A phenylalanine sits on a loop of the target, an SprT-like domain-containing protein from Acidobacteriota, near helices lined with acidic side chains and histidines. A nanobody was altered against this site in a series of trials, each made on the best version so far, called the working design. Nothing was measured: the structures, and the effect of every substitution, were inferred from computational predictions.

Target sequence: MTKAALKHHRQRVRRALEYVKKRLKLDHEFVVVAGEPKEQFGLLDIQRSDRGTEDKKTWIVTFDADLVAGETMQALRRHAFHEMLHALTWPLFDETEAAIRRIPDSRVRQEVLSRALDARENIVYDLERKVGPLAFPHLPWNEP

Starting nanobody: EVQLVESGGGLVQAGGSLRLSCVASGITHNFYNAAWYRQPPGNERDWVATIHYSYTYYADSVKGRFTVSRDNAKNTLYLQMNSLEPEDTATYYCWDRNLDIWGQGTLVTVSS

Here is the predicted structure of the unmutated complex.
């Protein structure tokens, strides 16, 4: 993929995130970066930056350039909403993970972590399914 | 400790089909964020398919032929491989992103 095409798709991802941010009146700050080919894991991935202050934190959104090139702007907006739900629930999961890390038995710790991650995904999926069509009625909620 | 275990590999003729399975040993685990990779003999490990909750993604070389899925009742991740070609010959690995663990691999050999 050319440098210009990469810049173009990075800007499409940024626009999708800003669209969701504006509609939900959020104050998240994003750094949008292209992902490594061998790290392709879905279309978008959000992580918290360690460089944020206590008042505000920066979020790193990694995108797969080839997958993003195949998506419409409306599909990117739907995916951006999904990632924003992860950011919004992050403080709860942060506390949950900290508690899990104190479990001494590694097998119990892994099992509790697996169940906590399942619960987090279920909450994000439920919010996406129930809130998404209400907040963003024109996005493609019925697509895989 | 928890391990991912792949199964279902083997020798198959070109045009044939195989279904690979992946389970997490010792725990009940749903594969909400997982992927399949493959490593052809003497080559690097290549991405094949990803499942992220309700979303699936495929490498161009397998799109339309392979399907990734999960069955929560069986706590199993699947890769259905149809219309197999000799270039699909590889060791196939499952990877779970949330647990950040890899399976040991299952060999698929496609003969012409």
């Amino acid at each position: 993929m050319t440098k210009a095409a990469l810049k173009h798709h990075r800007q499409r991802v940024r626009r999708a995130l800003e669209y969701v941010k504006k509609r939900l009146k959020l104050d998240h700050e994003f750094v949008v970066v292209a992902g490594e080919p061998k790290e392709q894991f879905g279309l978008l991935d959000i992580q918290r930056s360690d460089r944020g202050t206590e008042d505000k934190k920066t979020w790193i959104v990694t995108f797969d350039a080839d997958l993003v090139a195949g998506e419409t702007m409306q599909a990117l907006r739907r995916h951006a909403f999904h990632e924003m739900l992860h950011a919004l629930t992050w403080p709860l999961f942060d506390e949950t993970e900290a508690a899990i890390r104190r479990i001494p038995d590694s097998r119990v710790r892994q099992e509790v972590l697996s169940r906590a991650l399942d619960a987090r995904e279920n909450i994000v999926y439920d919010l996406e399914r129930k809130v998404g069509p209400l907040a963003f009625p024109h996005l493609p909620w019925n697509e895989p | 400790e928890v391990q991912l275990v792949e199964s279902g590999g083997g020798l198959v003729q070109a045009g044939g089909s195989l279904r690979l399975s992946c389970v997490a040993s010792g725990i009940t685990h749903n594969f909400y964020n997982a992927a399949w990779y493959r490593q052809p003999p003497g080559n690097e490990r290549d991405w094949v398919a990803t499942i992220h909750y309700s979303y699936t993604y495929y490498a161009d070389s397998v799109k339309g032929r392979f399907t990734v899925s999960r069955d929560n009742a069986k706590n199993t991740l699947y890769l259905q491989m149809n219309s197999l070609e000799p270039e699909d010959t590889a060791t196939y690995y499952c990877w779970d992103r949330n647990l950040d663990i890899w399976g040991q691999g299952t060999l698929v050999t496609v003969s012409s």

Residues are numbered sequentially along each chain, not by an antibody convention.

The first trial paired T28D and A35F in CDR1. The nanobody's Thr28 only grazed the target's Ser114, and Ala35 had no lasting contact. The pair was predicted to weaken binding and was dropped. No reliable pose emerged, so the added charge and the added bulk could not be judged separately.

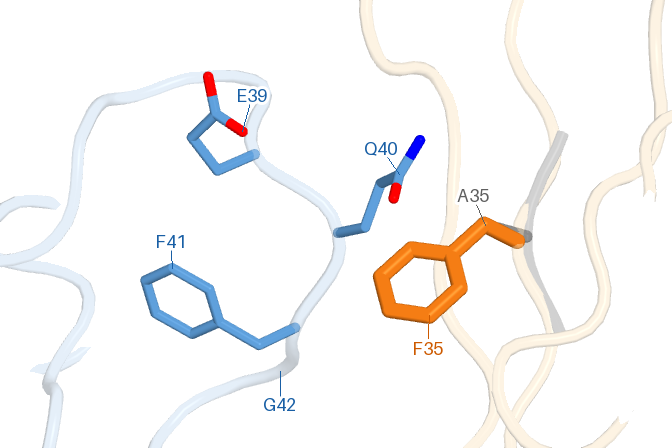
A35F is shown with target residues Glu39, Gln40, Phe41 and Gly42, with the old side chain gray, the new one orange and the target's residues blue. Throughout, dashed lines are the polar contacts of just the one model drawn; the text follows the consensus of the predictions, so the two can differ.

Y32K replaced a CDR1 tyrosine that lay against the target's Asp118 and Glu121 and hydrogen-bonded to Asn122. The variant was a poorer predicted binder, and its placement on the target was uncertain. Lysine might seem a natural partner for two acids, but opposite charge evidently was not enough here.

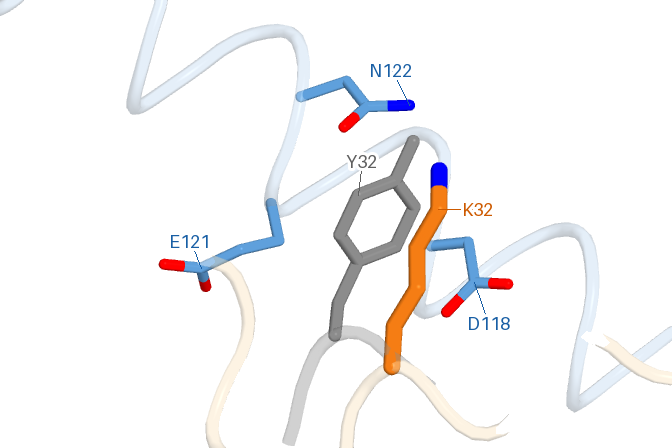
Y32K is shown with target residues Asp118, Glu121 and Asn122.

Next came N33Y in CDR1, with T50V and Y53H in CDR2. Asn33 hydrogen-bonded to the target's Glu121, Thr50 brushed Gln40, and Tyr53 rested on Glu121 and Tyr125. Together they were expected to hurt, and no dependable pose resulted. Disturbing two partners of Glu121 at once may have been costly.

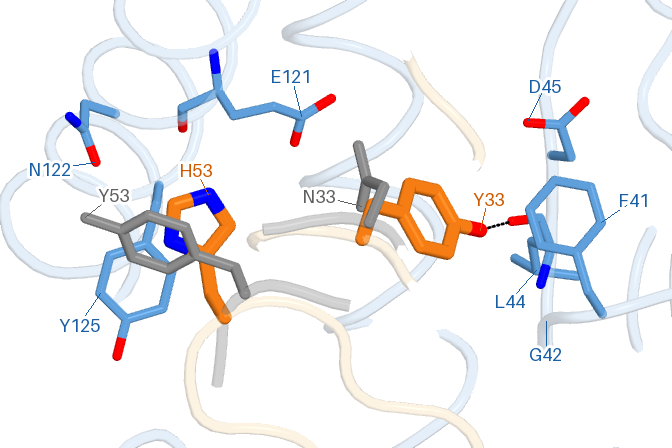
Y53H and N33Y are shown with target residues Phe41, Gly42, Leu44, Asp45, Glu121, Asn122 and Tyr125.

T28S and N33G shortened the threonine beside the target's Ser114 and removed the amide bonded to Glu121. This was predicted to destabilize the complex, which could not be modelled with confidence. Both replacements of Asn33 had now fared poorly, hinting that its hydrogen bond mattered, although neither was tested alone.

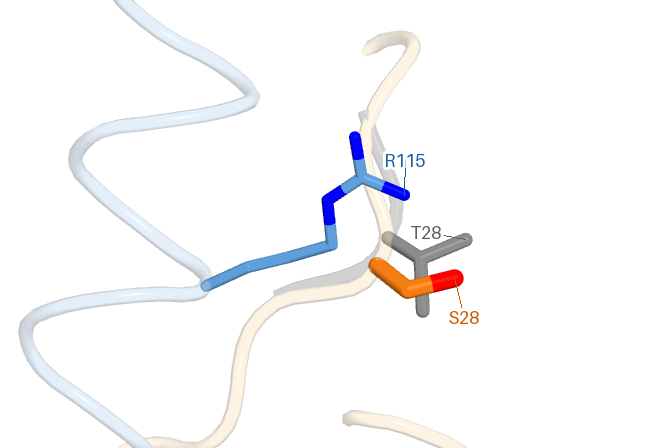
T28S is shown with target residue Arg115.

Y57F and R97A altered two residues facing the target's phenylalanine loop. Tyr57, in CDR2, leaned on Gly42, Leu43 and Leu67, while Arg97, in CDR3, lay against Phe41. The combination was predicted to diminish binding, so the starting sequence remained the working design. The pose was unresolved, but alanine would plausibly be too short to cover Phe41.

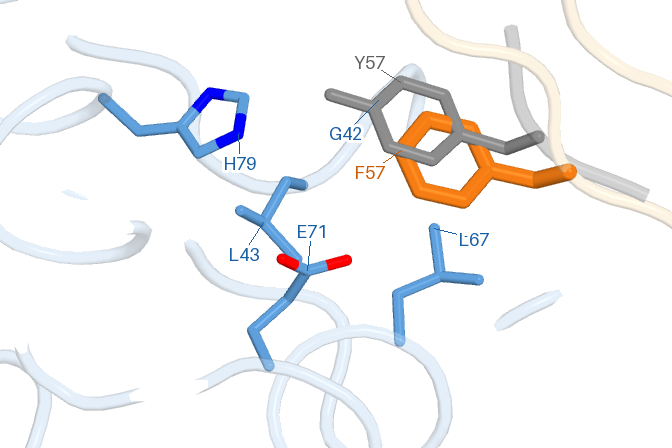
Y57F is shown with target residues Gly42, Leu43, Leu67, Glu71 and His79.

Another trial combined Y32N with D100K. Tyr32 touched the target's Asp118, Glu121 and Asn122, whereas Asp100, in CDR3, had no consistent partner. The pair was predicted to strengthen binding and was carried forward. Asn32 hydrogen-bonded to Asp118, and the nanobody's Ile27 and Leu99 gained contacts with Arg107 and Gln110, though Asn33 lost its bond to Glu121. A compact hydrogen-bond donor may have suited the acidic helix. Lys100 stayed clear of the target, but its charge could have helped from a distance.

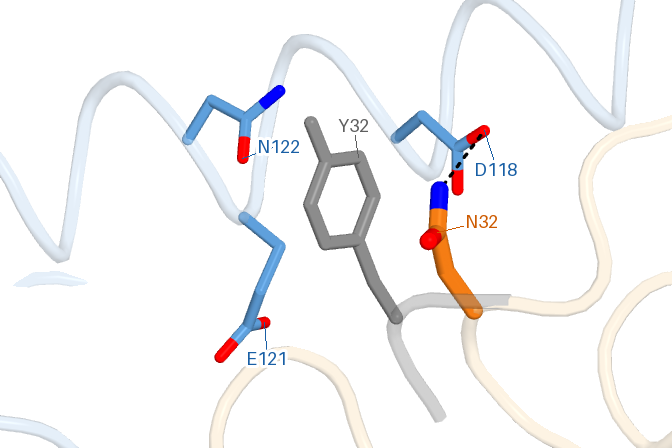
Y32N is shown with target residues Asp118, Glu121 and Asn122.

N32H, Y53S and R97K were then made together. In the working design, Asn32 and Tyr53 both hydrogen-bonded to the target's Asp118, Tyr53 also touched Glu121, and Arg97 covered Phe41 while forming a salt bridge with Asp45. The trio gave a better predicted binder and became the working design. His32 kept the bond to Asp118 and also reached Glu121, Lys97 preserved both of arginine's roles, and Ser53 merely skimmed His82 and Tyr125. Elsewhere, Asn33 regained Glu121, the nanobody's Ser54 met Tyr125, and its Tyr55 bonded to Glu128, while the recent Ile27 and Leu99 contacts disappeared. Removing a bulky ring may have let CDR2 settle, though no single substitution could be credited.

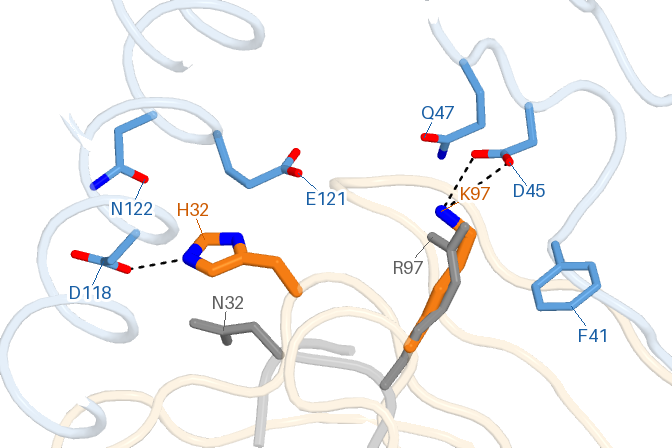
N32H and R97K are shown with target residues Phe41, Asp45, Gln47, Asp118, Glu121 and Asn122.

S53R and N98L replaced that lightly engaged serine and a CDR3 asparagine resting on the target's Leu117. They were predicted to weaken binding sharply and were discarded. No credible pose was found to explain why, even though arginine near acids and leucine beside leucine both sound reasonable.

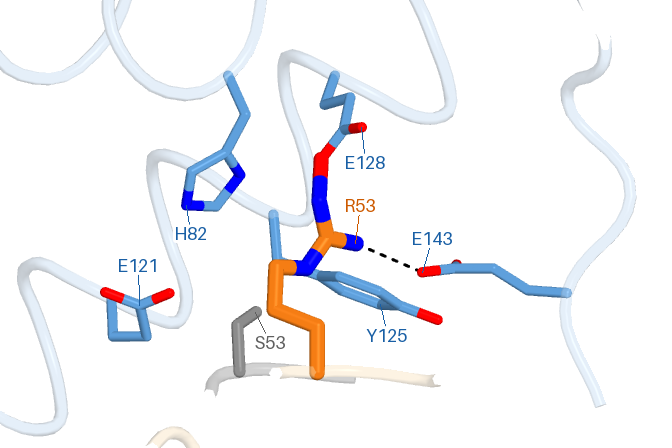
S53R is shown with target residues His82, Glu121, Tyr125, Glu128 and Glu143.

Y55H changed only the CDR2 tyrosine that lay against the target's Arg78 and His79 and hydrogen-bonded to Glu128. It was expected to hurt, and the tyrosine stayed. His55 touched His79 and Pro144 but lost Arg78 and Glu128. Tyrosine's longer reach probably let it contact one helix while offering its hydroxyl to another.

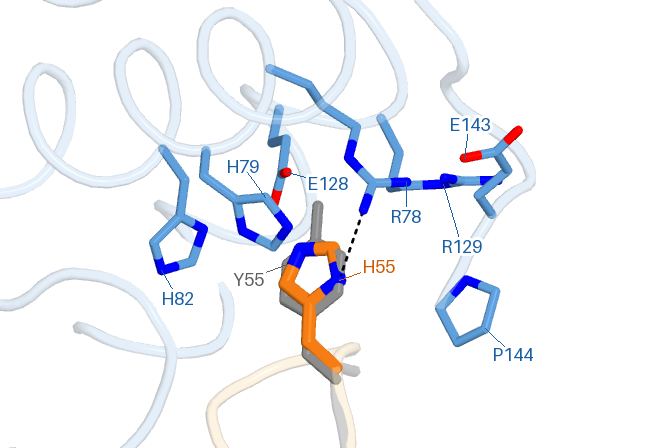
Y55H is shown with target residues Arg78, His79, His82, Glu128, Arg129, Glu143 and Pro144.

Y55F, Y57Q and W95F altered three aromatic residues: Tyr55 with its bond to the target's Glu128, Tyr57 on Gly42, Leu43 and Leu67, and CDR3's Trp95 on Phe41. The set was predicted to destabilize the complex greatly and was rejected. Phe55 contacted Arg78, His79 and His82 but had no hydroxyl for Glu128. Gln57 retained only Leu67, and Phe95 still met Phe41. The framework's Trp47 picked up Leu67, while Asn33 lost its bond to Glu121. The missing hydrogen bonds and thinner cover over the loop probably added up.

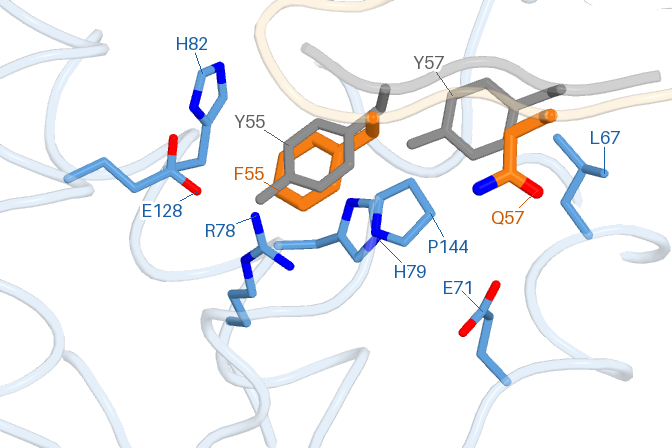
Y55F and Y57Q are shown with target residues Leu67, Glu71, Arg78, His79, His82, Glu128 and Pro144.

Y55G and N98R removed the side chain spanning the target's Arg78, His79 and Glu128 and lengthened the one beside Leu117. The result was a far poorer predicted binder with no trustworthy pose. This fitted a need for Tyr55, although Arg98 may have shared the blame.

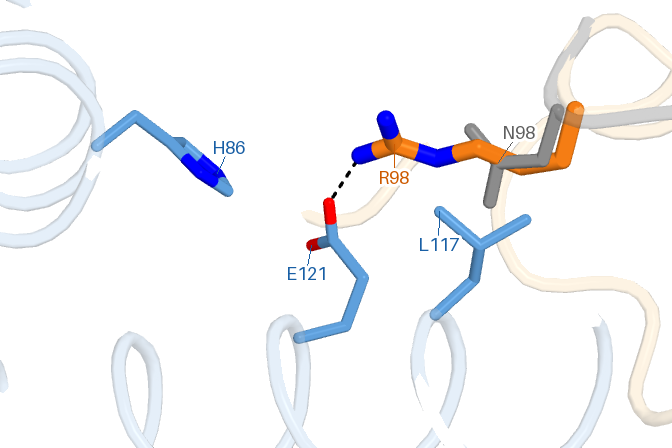
N98R is shown with target residues His86, Leu117 and Glu121.

H29S exchanged a CDR1 histidine that hydrogen-bonded to the target's Ser114. Binding was predicted to diminish, so histidine was retained. Ser29 made only glancing contact with Ser114 and Asp118, probably being too short to keep the bond. New contacts from Ile27 to Ser114 and from Thr28 to Glu111 apparently did not compensate.

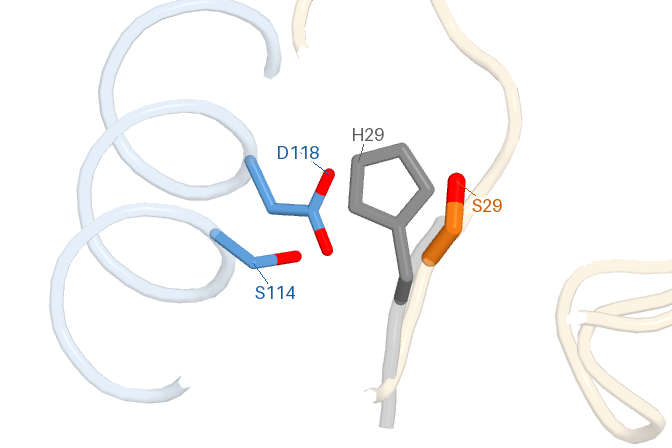
H29S is shown with target residues Ser114 and Asp118.

T28V and H32L put nonpolar side chains into CDR1. Thr28 by then hydrogen-bonded through backbone atoms with the target's Glu111 and Ser114, and His32 bonded to Asp118 while touching Glu121. The pair was predicted to weaken binding and was set aside. Val28 scarcely reached its former partners, and Leu32 lay against both acids without a hydrogen bond. Filling space was probably insufficient on so polar a surface.

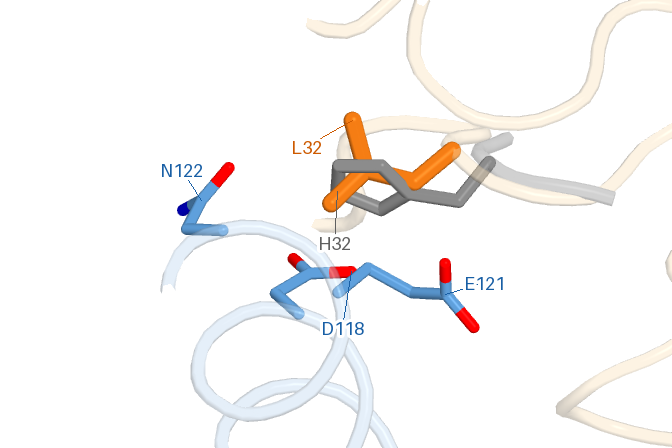
H32L is shown with target residues Asp118, Glu121 and Asn122.

H52Y changed a CDR2 histidine that sat loosely among the target's Phe41, Leu44, His82 and Glu83. It was predicted to boost binding and joined the working design. Tyr52 settled against Phe41, His82 and Glu83 and hydrogen-bonded to Glu83. Because the substitution was made alone, the gain belonged to it, most likely because the longer side chain filled a gap and brought a hydroxyl to the acid.

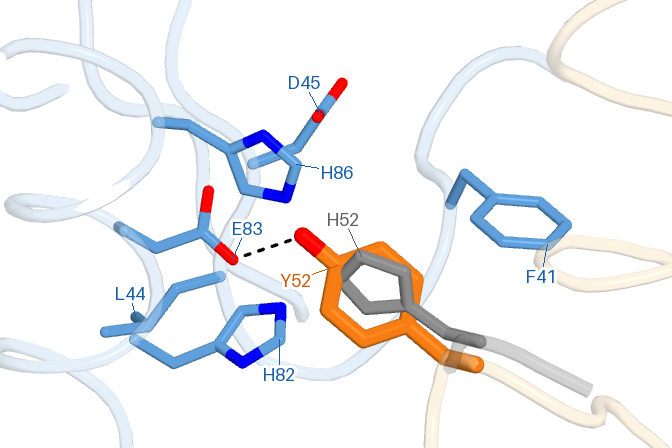
H52Y is shown with target residues Phe41, Leu44, Asp45, His82, Glu83 and His86.

N30K and F31L altered neighbors in CDR1. Asn30 hydrogen-bonded to the target's Asp118, and Phe31 had no regular contact. The pair was predicted to stabilize the complex and was kept. Lys30 rested on Asp118 without a hydrogen bond or salt bridge, and Leu31 remained off the target. The nanobody's Thr50 gained a hydrogen bond to the backbone of Phe41, while His32 lost its packing against Asp118 but kept its bond. Favorable charge or a shift of the loop may have contributed, but the contacts did not clearly explain the gain.

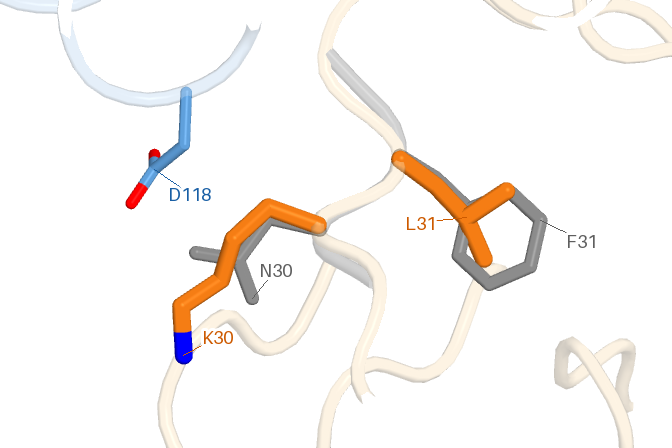
N30K and F31L are shown with target residue Asp118.

This was the best design overall, carrying N30K, F31L, Y32H, H52Y, Y53S, R97K and D100K. It was a far better predicted binder than the start, and its interface was modelled with confidence.

Final nanobody: EVQLVESGGGLVQAGGSLRLSCVASGITHKLHNAAWYRQPPGNERDWVATIYSSYTYYADSVKGRFTVSRDNAKNTLYLQMNSLEPEDTATYYCWDKNLKIWGQGTLVTVSS

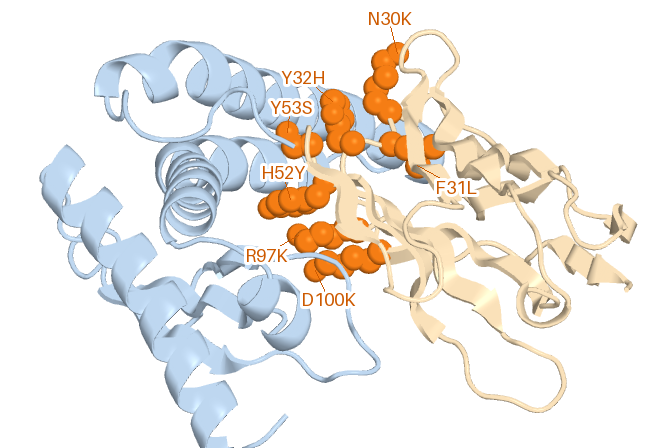
The whole final complex is shown with the target pale blue, the nanobody pale orange and the side chains that differ from the start as orange spheres.

The predictions favored a binder that surrounded the target's Phe41 and supplied hydrogen bonds to the acidic helices beside it. Around Phe41, that meant aromatic rings at nanobody positions 52 and 95, Ala35 and Thr50 alongside, and a long basic side chain at 97 that also reached Asp45. Tyr57 covered the adjoining Gly42, Leu43 and Leu67. Along the helices, the clearest preferences were tyrosine at 52 for Glu83, tyrosine at 55 for Glu128 and histidine at 29 for Ser114. His32 for Asp118, Asn33 for Glu121, Asn98 beside Leu117 and a small residue at 53 were supported less directly, mostly by combined substitutions. The predictions argued against removing the hydroxyl at 55, shortening the side chain at 29, making CDR1's polar contacts nonpolar, or adding positive charge merely because an acid was near, since lysine accompanied a gain at 30 but caused a loss at 32.